Mutations in a nanobody directed at the glutathione transferase FosA

The surface that the nanobody covers on FosA, a glutathione transferase from Chlorobiaceae, is made up of a helix bearing both acidic and hydrophobic side chains and the loops around it. Nothing here was assayed: the structures and all effects on binding are a model's predictions. Residues are numbered sequentially along each chain, not by an antibody scheme.

Target sequence: MRRPKLTGINQITLRVNDMRVAEEFYVELLGFHVDRRAGANIVYLRINSDLLVLVKAETPGMAESRDIRVDHFGFRLSTDVEVDDAAAFLEDQGVHMVTRPANRREGRAFFVMDPDGNLVEFYSMKSRGSEAPQEIDTTSAARQAAEVRKSLSSESEQPKPRRSRK

Starting nanobody: QVQLVETGGGSVQAGDSLTLSCAASERISDFNWMGWYRQVPGKEREPVAALNVDDDDTNYADSVEGRFTISRDNAKNTMYLRMSSLKPEDTAVYYCAAIVRIGRYNFRKYWGQGTQVTVSS

A model of the two together, with the target as the first chain:
């Protein structure tokens, strides 16, 4: 037997609470193309060979469960400038900005929440061979995502007092 | 800000009925979804029943279908969970929840404080 000859990760399927709102976000705002529909409850979206499938949830949910095993997913942009432009555009359109663009070891990125509470990353990648730690302020993509996830958990709890005289 | 307050929990015997209430601080006719969840210590919250505010479509967990009924009264700004034929396995903290649109692409989930239901055999 041989291992599978995988060619990439080309699909994710999201359960969405409101199909119309999800389409406004992913099609109208982000520019995914509608590939096809299967009734009122399934929409197949595409960018190039990548599929994003929306399935209407039978019960309402938000992607904030402690038992989530998918931390986030991301959409890649060609350049750091495009990352900055996307962040400005999404903020202007009223998207829930979790972070604004910041540099990291692998490139430049920011995070938002989609309408269903999924953490979504927008990022660019440095050229191959240019990925090297240079300064203490340059963090890895994995560490950046962990800090973002930690900050979201703190927003749902009362802040702990720091060591202050307050 | 949306506040949800559960009442009606308590201790009952297997086979009994109990009705939970969830009073909301905002008009529930303006919500998108409302529902009930329950949690047994050491486990995740699990959905029990949900109601789509737009069309009143309902959905139930397999373990409670036929025994539990979710409903609402817009005039009283209250959602209900009528639980009949209760079993010891229904013992849990029950939470009401709502999903409310707060912006074009921004939704927020609100939780009540929870109410204990205990079913003795």
């Amino acid at each position: 037997m041989r291992r599978p000859k995988l060619t990439g990760i080309n699909q994710i399927t999201l359960r969405v609470n409101d199909m119309r709102v999800a389409e406004e976000f992913y099609v109208e705002l982000l520019g995914f193309h509608v590939d096809r529909r299967a009734g009122a409850n399934i929409v197949y979206l595409r960018i190039n060979s990548d599929l994003l499938v929306l399935v209407k949830a039978e019960t309402p949910g938000m992607a904030e469960s402690r038992d989530i095993r998918v931390d986030h997913f991301g959409f890649r942009l060609s350049t750091d400038v495009e990352v900055d432009d996307a962040a400005a555009f999404l903020e202007d359109q009223g998207v829930h900005m979790v972070t604004r663009p910041a540099n990291r070891r692998e490139g430049r990125a920011f995070f938002v929440m989609d309408p269903d509470g999924n953490l979504v990353e927008f990022y660019s990648m440095k050229s191959r061979g240019s990925e090297a730690p240079q300064e203490i302020d340059t963090t890895s993509a994995a560490r950046q995502a962990a800090e973002v996830r930690k900050s979201l958990s703190s927003e749902s709890e009362q802040p702990k007092p720091r060591r202050s005289r307050k | 800000q949306v506040q949800l307050v559960e009442t009606g929990g308590g201790s009952v015997q297997a086979g009994d009925s109990l009705t939970l209430s969830c009073a909301a601080s905002e008009r529930i006719s303006d919500f998108n979804w409302m529902g009930w969840y329950r949690q047994v210590p050491g486990k995740e919250r699990e959905p029990v029943a949900a109601l789509n505010v737009d069309d009143d479509d309902t959905n139930y967990a397999d373990s409670v279908e036929g025994r539990f009924t979710i409903s609402r009264d817009n005039a009283k700004n209250t959602m209900y969970l009528r639980m009949s034929s209760l079993k010891p396995e229904d013992t849990a903290v029950y939470y009401c929840a709502a999903i409310v649109r707060i912006g074009r692409y921004n939704f927020r989930k609100y939780w009540g404080q929870g109410t204990q239901v205990t079913v003795s055999s």

In the starting design, binder residues W33, Y37, A50 and I99 surround P60 in a target loop, while I99 and K109 lie against nearby M62. From CDR3, Y105 rests on target E24, F25, L29 and V95, F107 meets V21 and P115, and R101 forms a salt bridge with E24. This design is the initial running best, and each mutant is made from, and compared with, the running best at that point.

N59Q+N106D is predicted to bind about as well as the start and is not kept. In CDR2, the longer Q59 hydrogen-bonds to the backbone of target E58, which N59 only rested against. In CDR3, D106 lies on target H96 as the asparagine did. The binder shifts, with no net benefit.

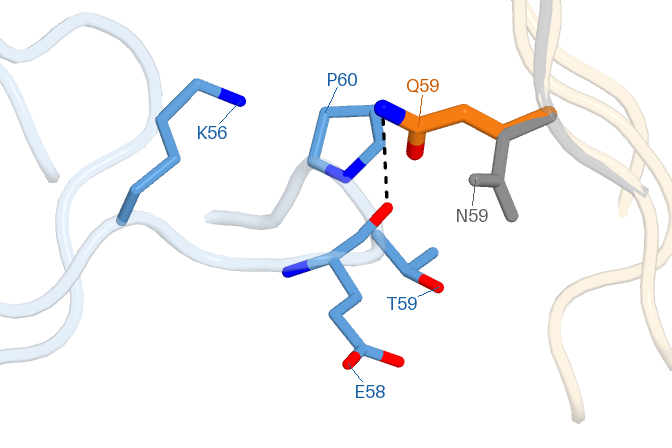
N59Q near target K56, E58, T59 and P60, with the old binder laid onto the new pose; close-ups show old side chains in gray, new ones in orange and target residues in blue. These views use one predicted model apiece and draw its polar contacts as dashes; the description keeps to bonds found in a majority of the models.

N59S+Y105W+F107E leaves predicted affinity about level and is also set aside. S59 adds a hydrogen bond to the backbone of target E58. W105 keeps the tyrosine's partners and reaches target V21, G94 and the backbone of Q93. E107 trades hydrophobic contacts for a hydrogen bond to target N17, bringing its negative charge close to D18 and D116. Gains and losses may cancel in the shifted pose.

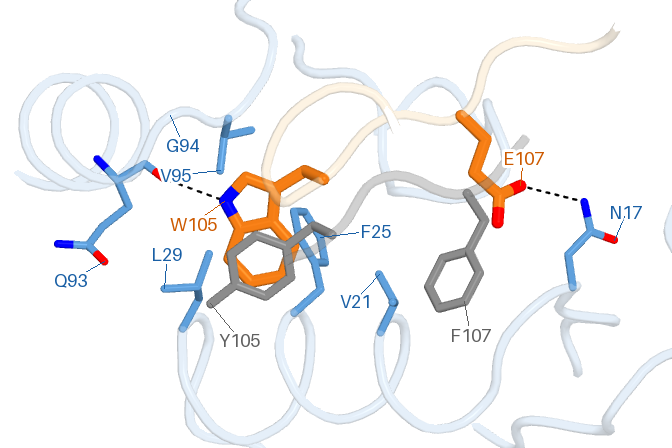
Y105W and F107E with target N17, V21, F25, L29, Q93 and V95.

Y105L is predicted to bind worse. The tyrosine spanned the target helix and V95, but the mutant cannot be placed reliably, so its contacts are unknown. Leucine is hydrophobic too, which suggests that this patch needs the broad face of an aromatic ring.

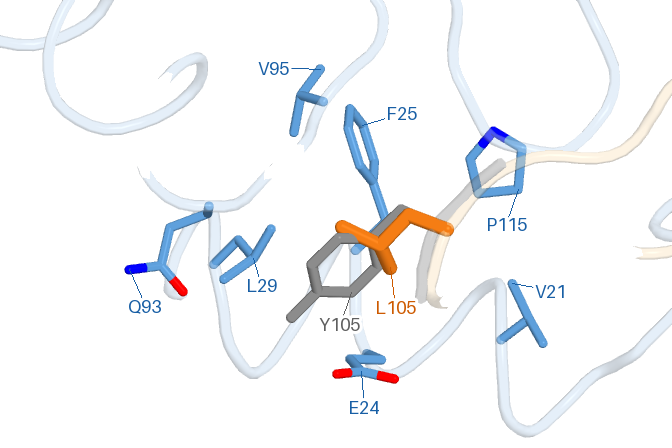
Y105L with target E24, F25, L29 and V95.

N32H+K109V comes out ahead in the prediction and becomes the running best. In CDR1, H32 lies against target D18, which N32 only grazed. In CDR3, V109 keeps the contact with target M62, and a compact nonpolar side chain plausibly suits methionine better than a charged one does. As the binder moves, N106 gains a hydrogen bond to the backbone of target G94 and I99 leaves M62. Either mutation could be responsible for the gain.

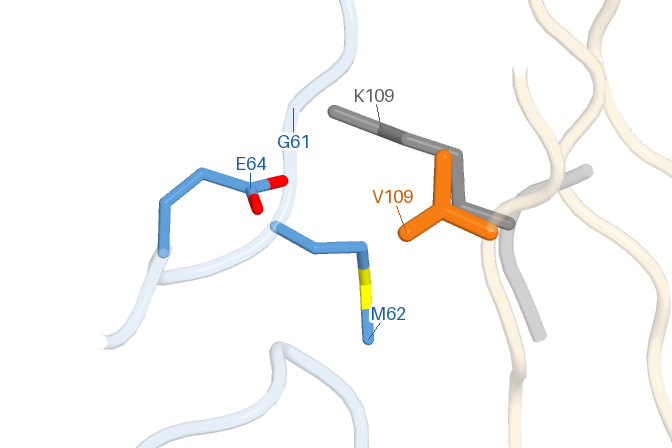
K109V with target G61, M62 and E64.

With F107S+V109T, predicted affinity falls sharply. S107 loses target V21 and only brushes P115 and L152. T109 stays on target M62 and adds backbone hydrogen bonds to L152 and S154. These and other new contacts apparently cannot make up for the missing ring, although the threonine may share the blame.

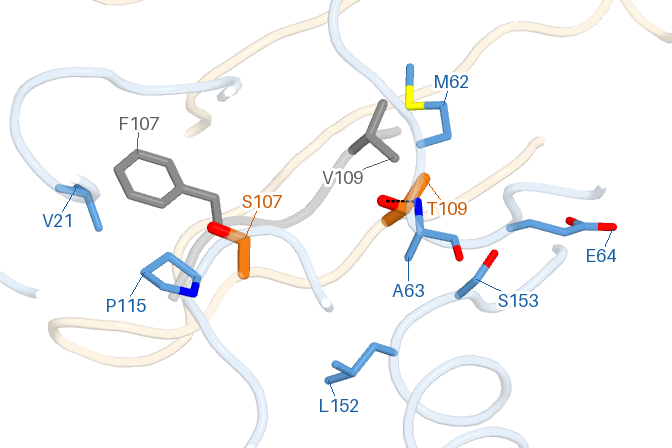
F107S and V109T with target V21, M62, P115 and L152.

H32N+W33A+V109K is expected to be a far weaker binder. It reverses both retained mutations, which faced target D18 and M62, and removes the CDR1 tryptophan from target P60. No dependable structure emerges, and this mutant alone cannot apportion the loss.

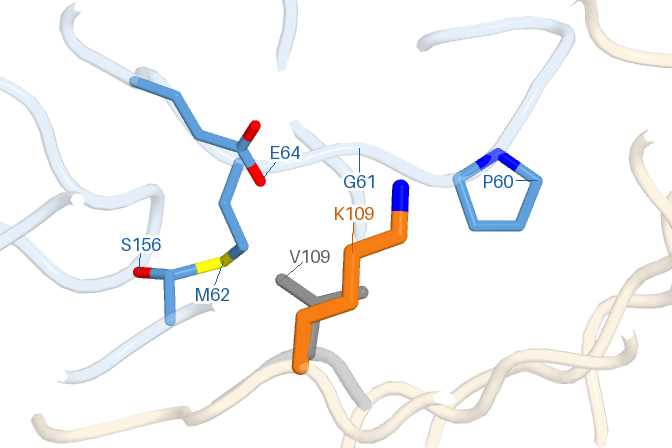
V109K with target P60, G61, M62 and E64.

F107V is predicted to bind more weakly. The valine still touches target V21 and reaches N17, but packing against P115 gives way to a backbone hydrogen bond. The binder also shifts, costing W33 its contact and Y37 its hydrogen bond with target P60. A small hydrophobic side chain seems an incomplete substitute for phenylalanine.

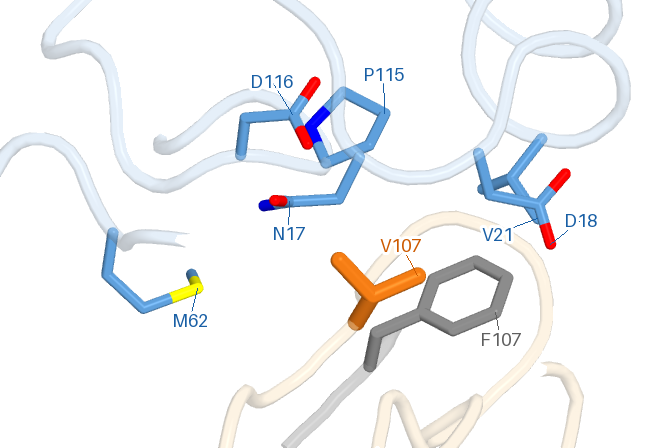
F107V with target N17, V21 and P115.

A50V+F107W comes out far behind in the prediction. A50 in CDR2 lay against target T59 and P60, and F107 against V21 and P115. Both replacements are bulkier, so crowding at either site is possible, but there is no trustworthy pose to confirm it.

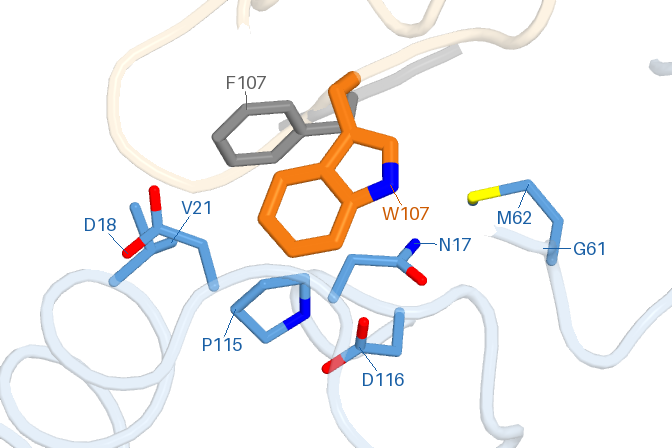
F107W with target N17, D18, V21, P115 and D116.

Y105P is predicted to bind far worse. Proline removes the ring that covered target E24, F25, L29 and V95, and the model finds no convincing placement. Because proline also restricts the backbone and lacks an amide hydrogen, it may distort CDR3 as well.

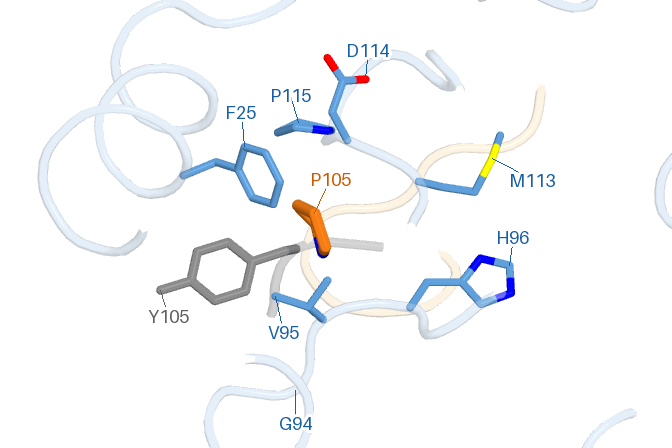
Y105P with target F25, G94, V95, H96 and P115.

Predicted affinity falls with I99T+V109A. In the shifted pose, T99 touches target M62 where I99 touched P60, while A109 gives up M62 and makes a backbone hydrogen bond to L152. Binder E44 gains a salt bridge to target R66, but N106 loses its bond to G94. Both mutations remove nonpolar surface facing the P60 loop, a likely cause of the decline.

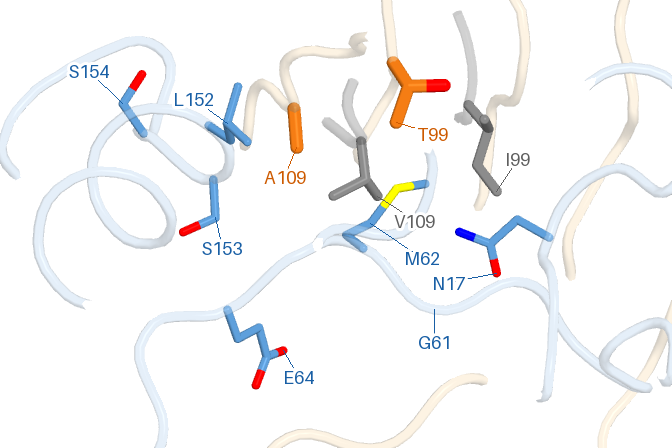
I99T and V109A with target G61, M62 and L152.

W33A alone is expected to be a much weaker binder. A methyl group replaces the large ring that lay on target P60, and the complex can no longer be modelled with confidence. Position 33 appears to need bulk, and this mutation could by itself account for the outcome of H32N+W33A+V109K.

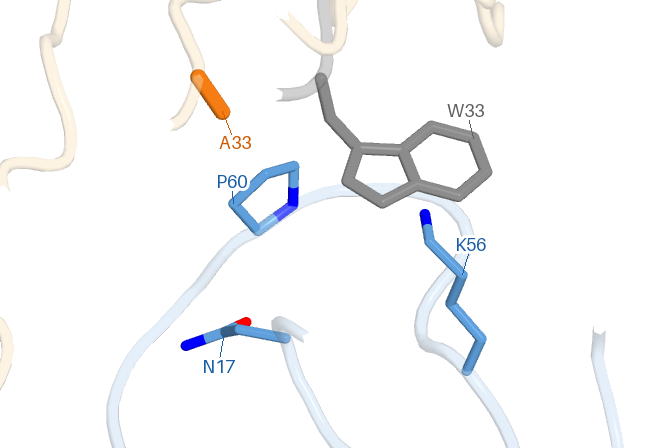
W33A with target N17, K56 and P60.

Y105F is predicted to bind more tightly and joins N32H+K109V in the running best. F105 keeps target E24, F25, L29 and V95 and adds P115. With the accompanying shift, binder Y37 and I99 reach target M62, and R104 forms a salt bridge with E24. Only a hydroxyl is removed, so the plain ring probably sits more comfortably in this largely hydrophobic patch.

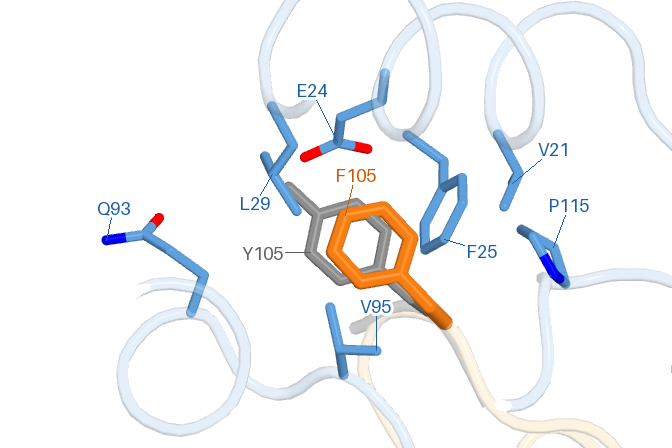
Y105F with target E24, F25, L29, V95 and P115.

With W33I+N106T, predicted affinity rises, and both mutations are carried forward. I33 holds target P60 and also touches N17, whereas T106 only skims G94 and H96 in place of the asparagine's firmer contact with H96. The repositioned binder gains a hydrogen bond from N52 to target D18 and a salt bridge from D57 to K56, though its D62 approaches the like-charged E58. The two mutations cannot be separated, but position 33 evidently need not be aromatic.

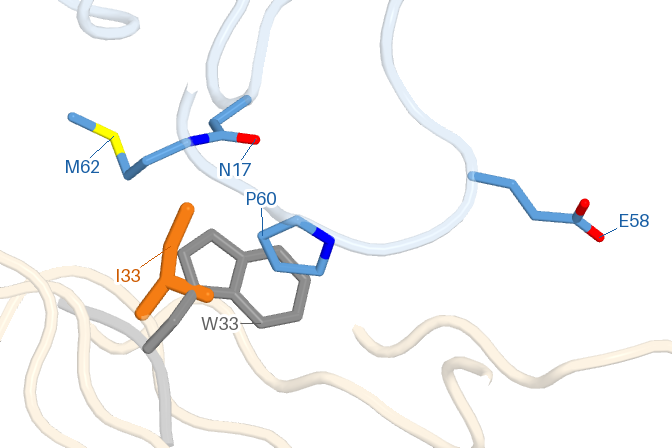
W33I with target N17, E58, P60 and M62.

N52I+A97S+G103K is predicted to bind better and becomes the running best. In CDR2, I52 exchanges a hydrogen bond to target D18 for packing against D18 and P60. In CDR3, K103 reaches target G94 where glycine had no stable partner, and position 97 makes no lasting contact before or after. Binder R45 gains a salt bridge to target E64, N59 meets P60 and I99 meets G61, while H32 and Y37 lose hydrogen bonds to D18 and P60. Fuller packing around the P60 loop may explain the gain, but no single mutation can be credited.

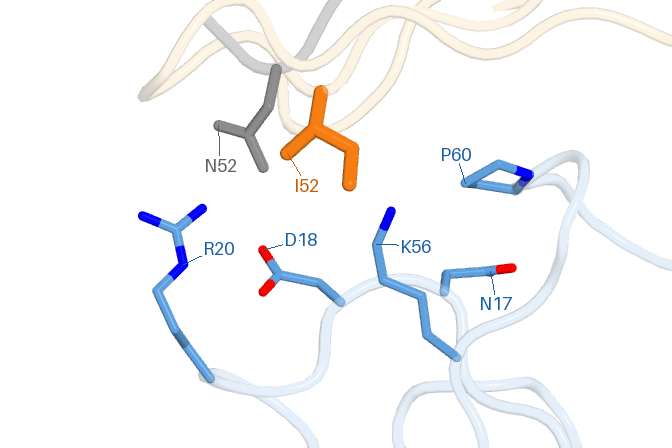
N52I with target N17, D18, K56 and P60.

V109M comes out behind in the prediction. Methionine touches target M62 just as valine did, so the local contact does not explain the result. Elsewhere, binder W111 gains target Q158 and P159 and Y37 regains its bond to P60, but I52 and N59 leave P60 and the R45 salt bridge breaks. The longer side chain may disturb the wider fit.

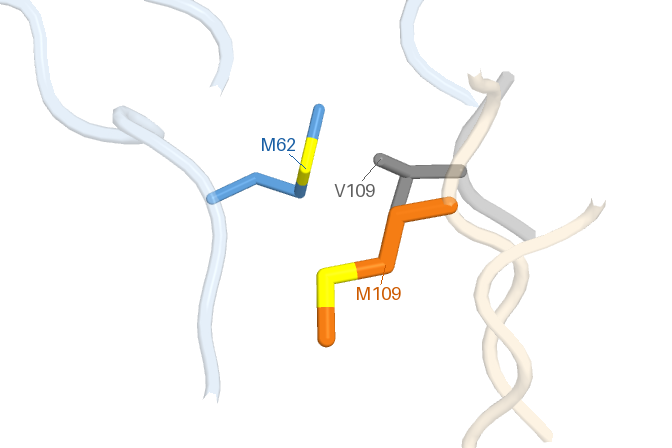
V109M with target M62.

I99S+T106F is predicted to bind more weakly. S99 no longer holds target G61 and M62. F106 lies against target H96, V148 and L152, but lacks the hydrogen bonds that T106 makes to the backbone of G94 and H96 in the running best. The pose changes, and binder R101 loses its salt bridge to E24. Either mutation could account for the loss.

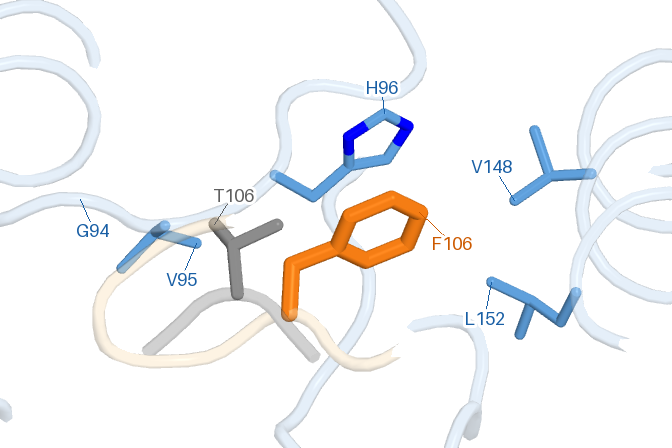
T106F with target G94, H96, V148 and L152.

The best design overall is N32H+W33I+N52I+A97S+G103K+Y105F+N106T+K109V. It is predicted to bind far better than the start, and its interface is modelled with confidence.

Final nanobody: QVQLVETGGGSVQAGDSLTLSCAASERISDFHIMGWYRQVPGKEREPVAALIVDDDDTNYADSVEGRFTISRDNAKNTMYLRMSSLKPEDTAVYYCSAIVRIKRFTFRVYWGQGTQVTVSS

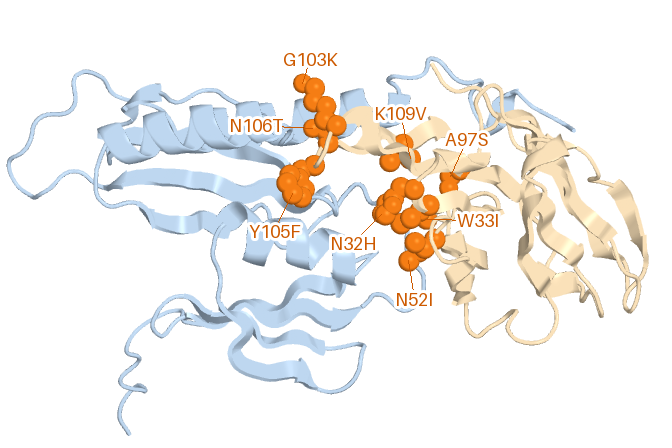
The whole final complex, with the target in pale blue, the binder in pale orange and side chains that differ from the start as orange spheres.

The predictions favor a binder that covers two hydrophobic areas of FosA. On the patch formed by target V21, F25, L29, V95 and P115, they favor phenylalanine at binder positions 105 and 107. Around target P60 and M62, they favor a substantial hydrophobic side chain at 33, isoleucine or tryptophan, and valine over methionine at 109. Isoleucines at 52 and 99 and alanine at 50 complete that contact, though the evidence for them comes from combined mutations. Polar contacts border both areas in the final model: binder T106 bonds to the target backbone at G94 and H96, R101 pairs with E24, R104 with E24 and E28, R45 with E64, D55 with R20 and D57 with K56.

The predictions disfavor alanine at binder position 33, leucine or proline at 105, and valine at 107. With less certainty, they also argue against small polar residues at 99, serine at 107, and enlarging 50 and 107 together. On this surface, added hydrogen bonds seldom appear to compensate for lost hydrophobic packing.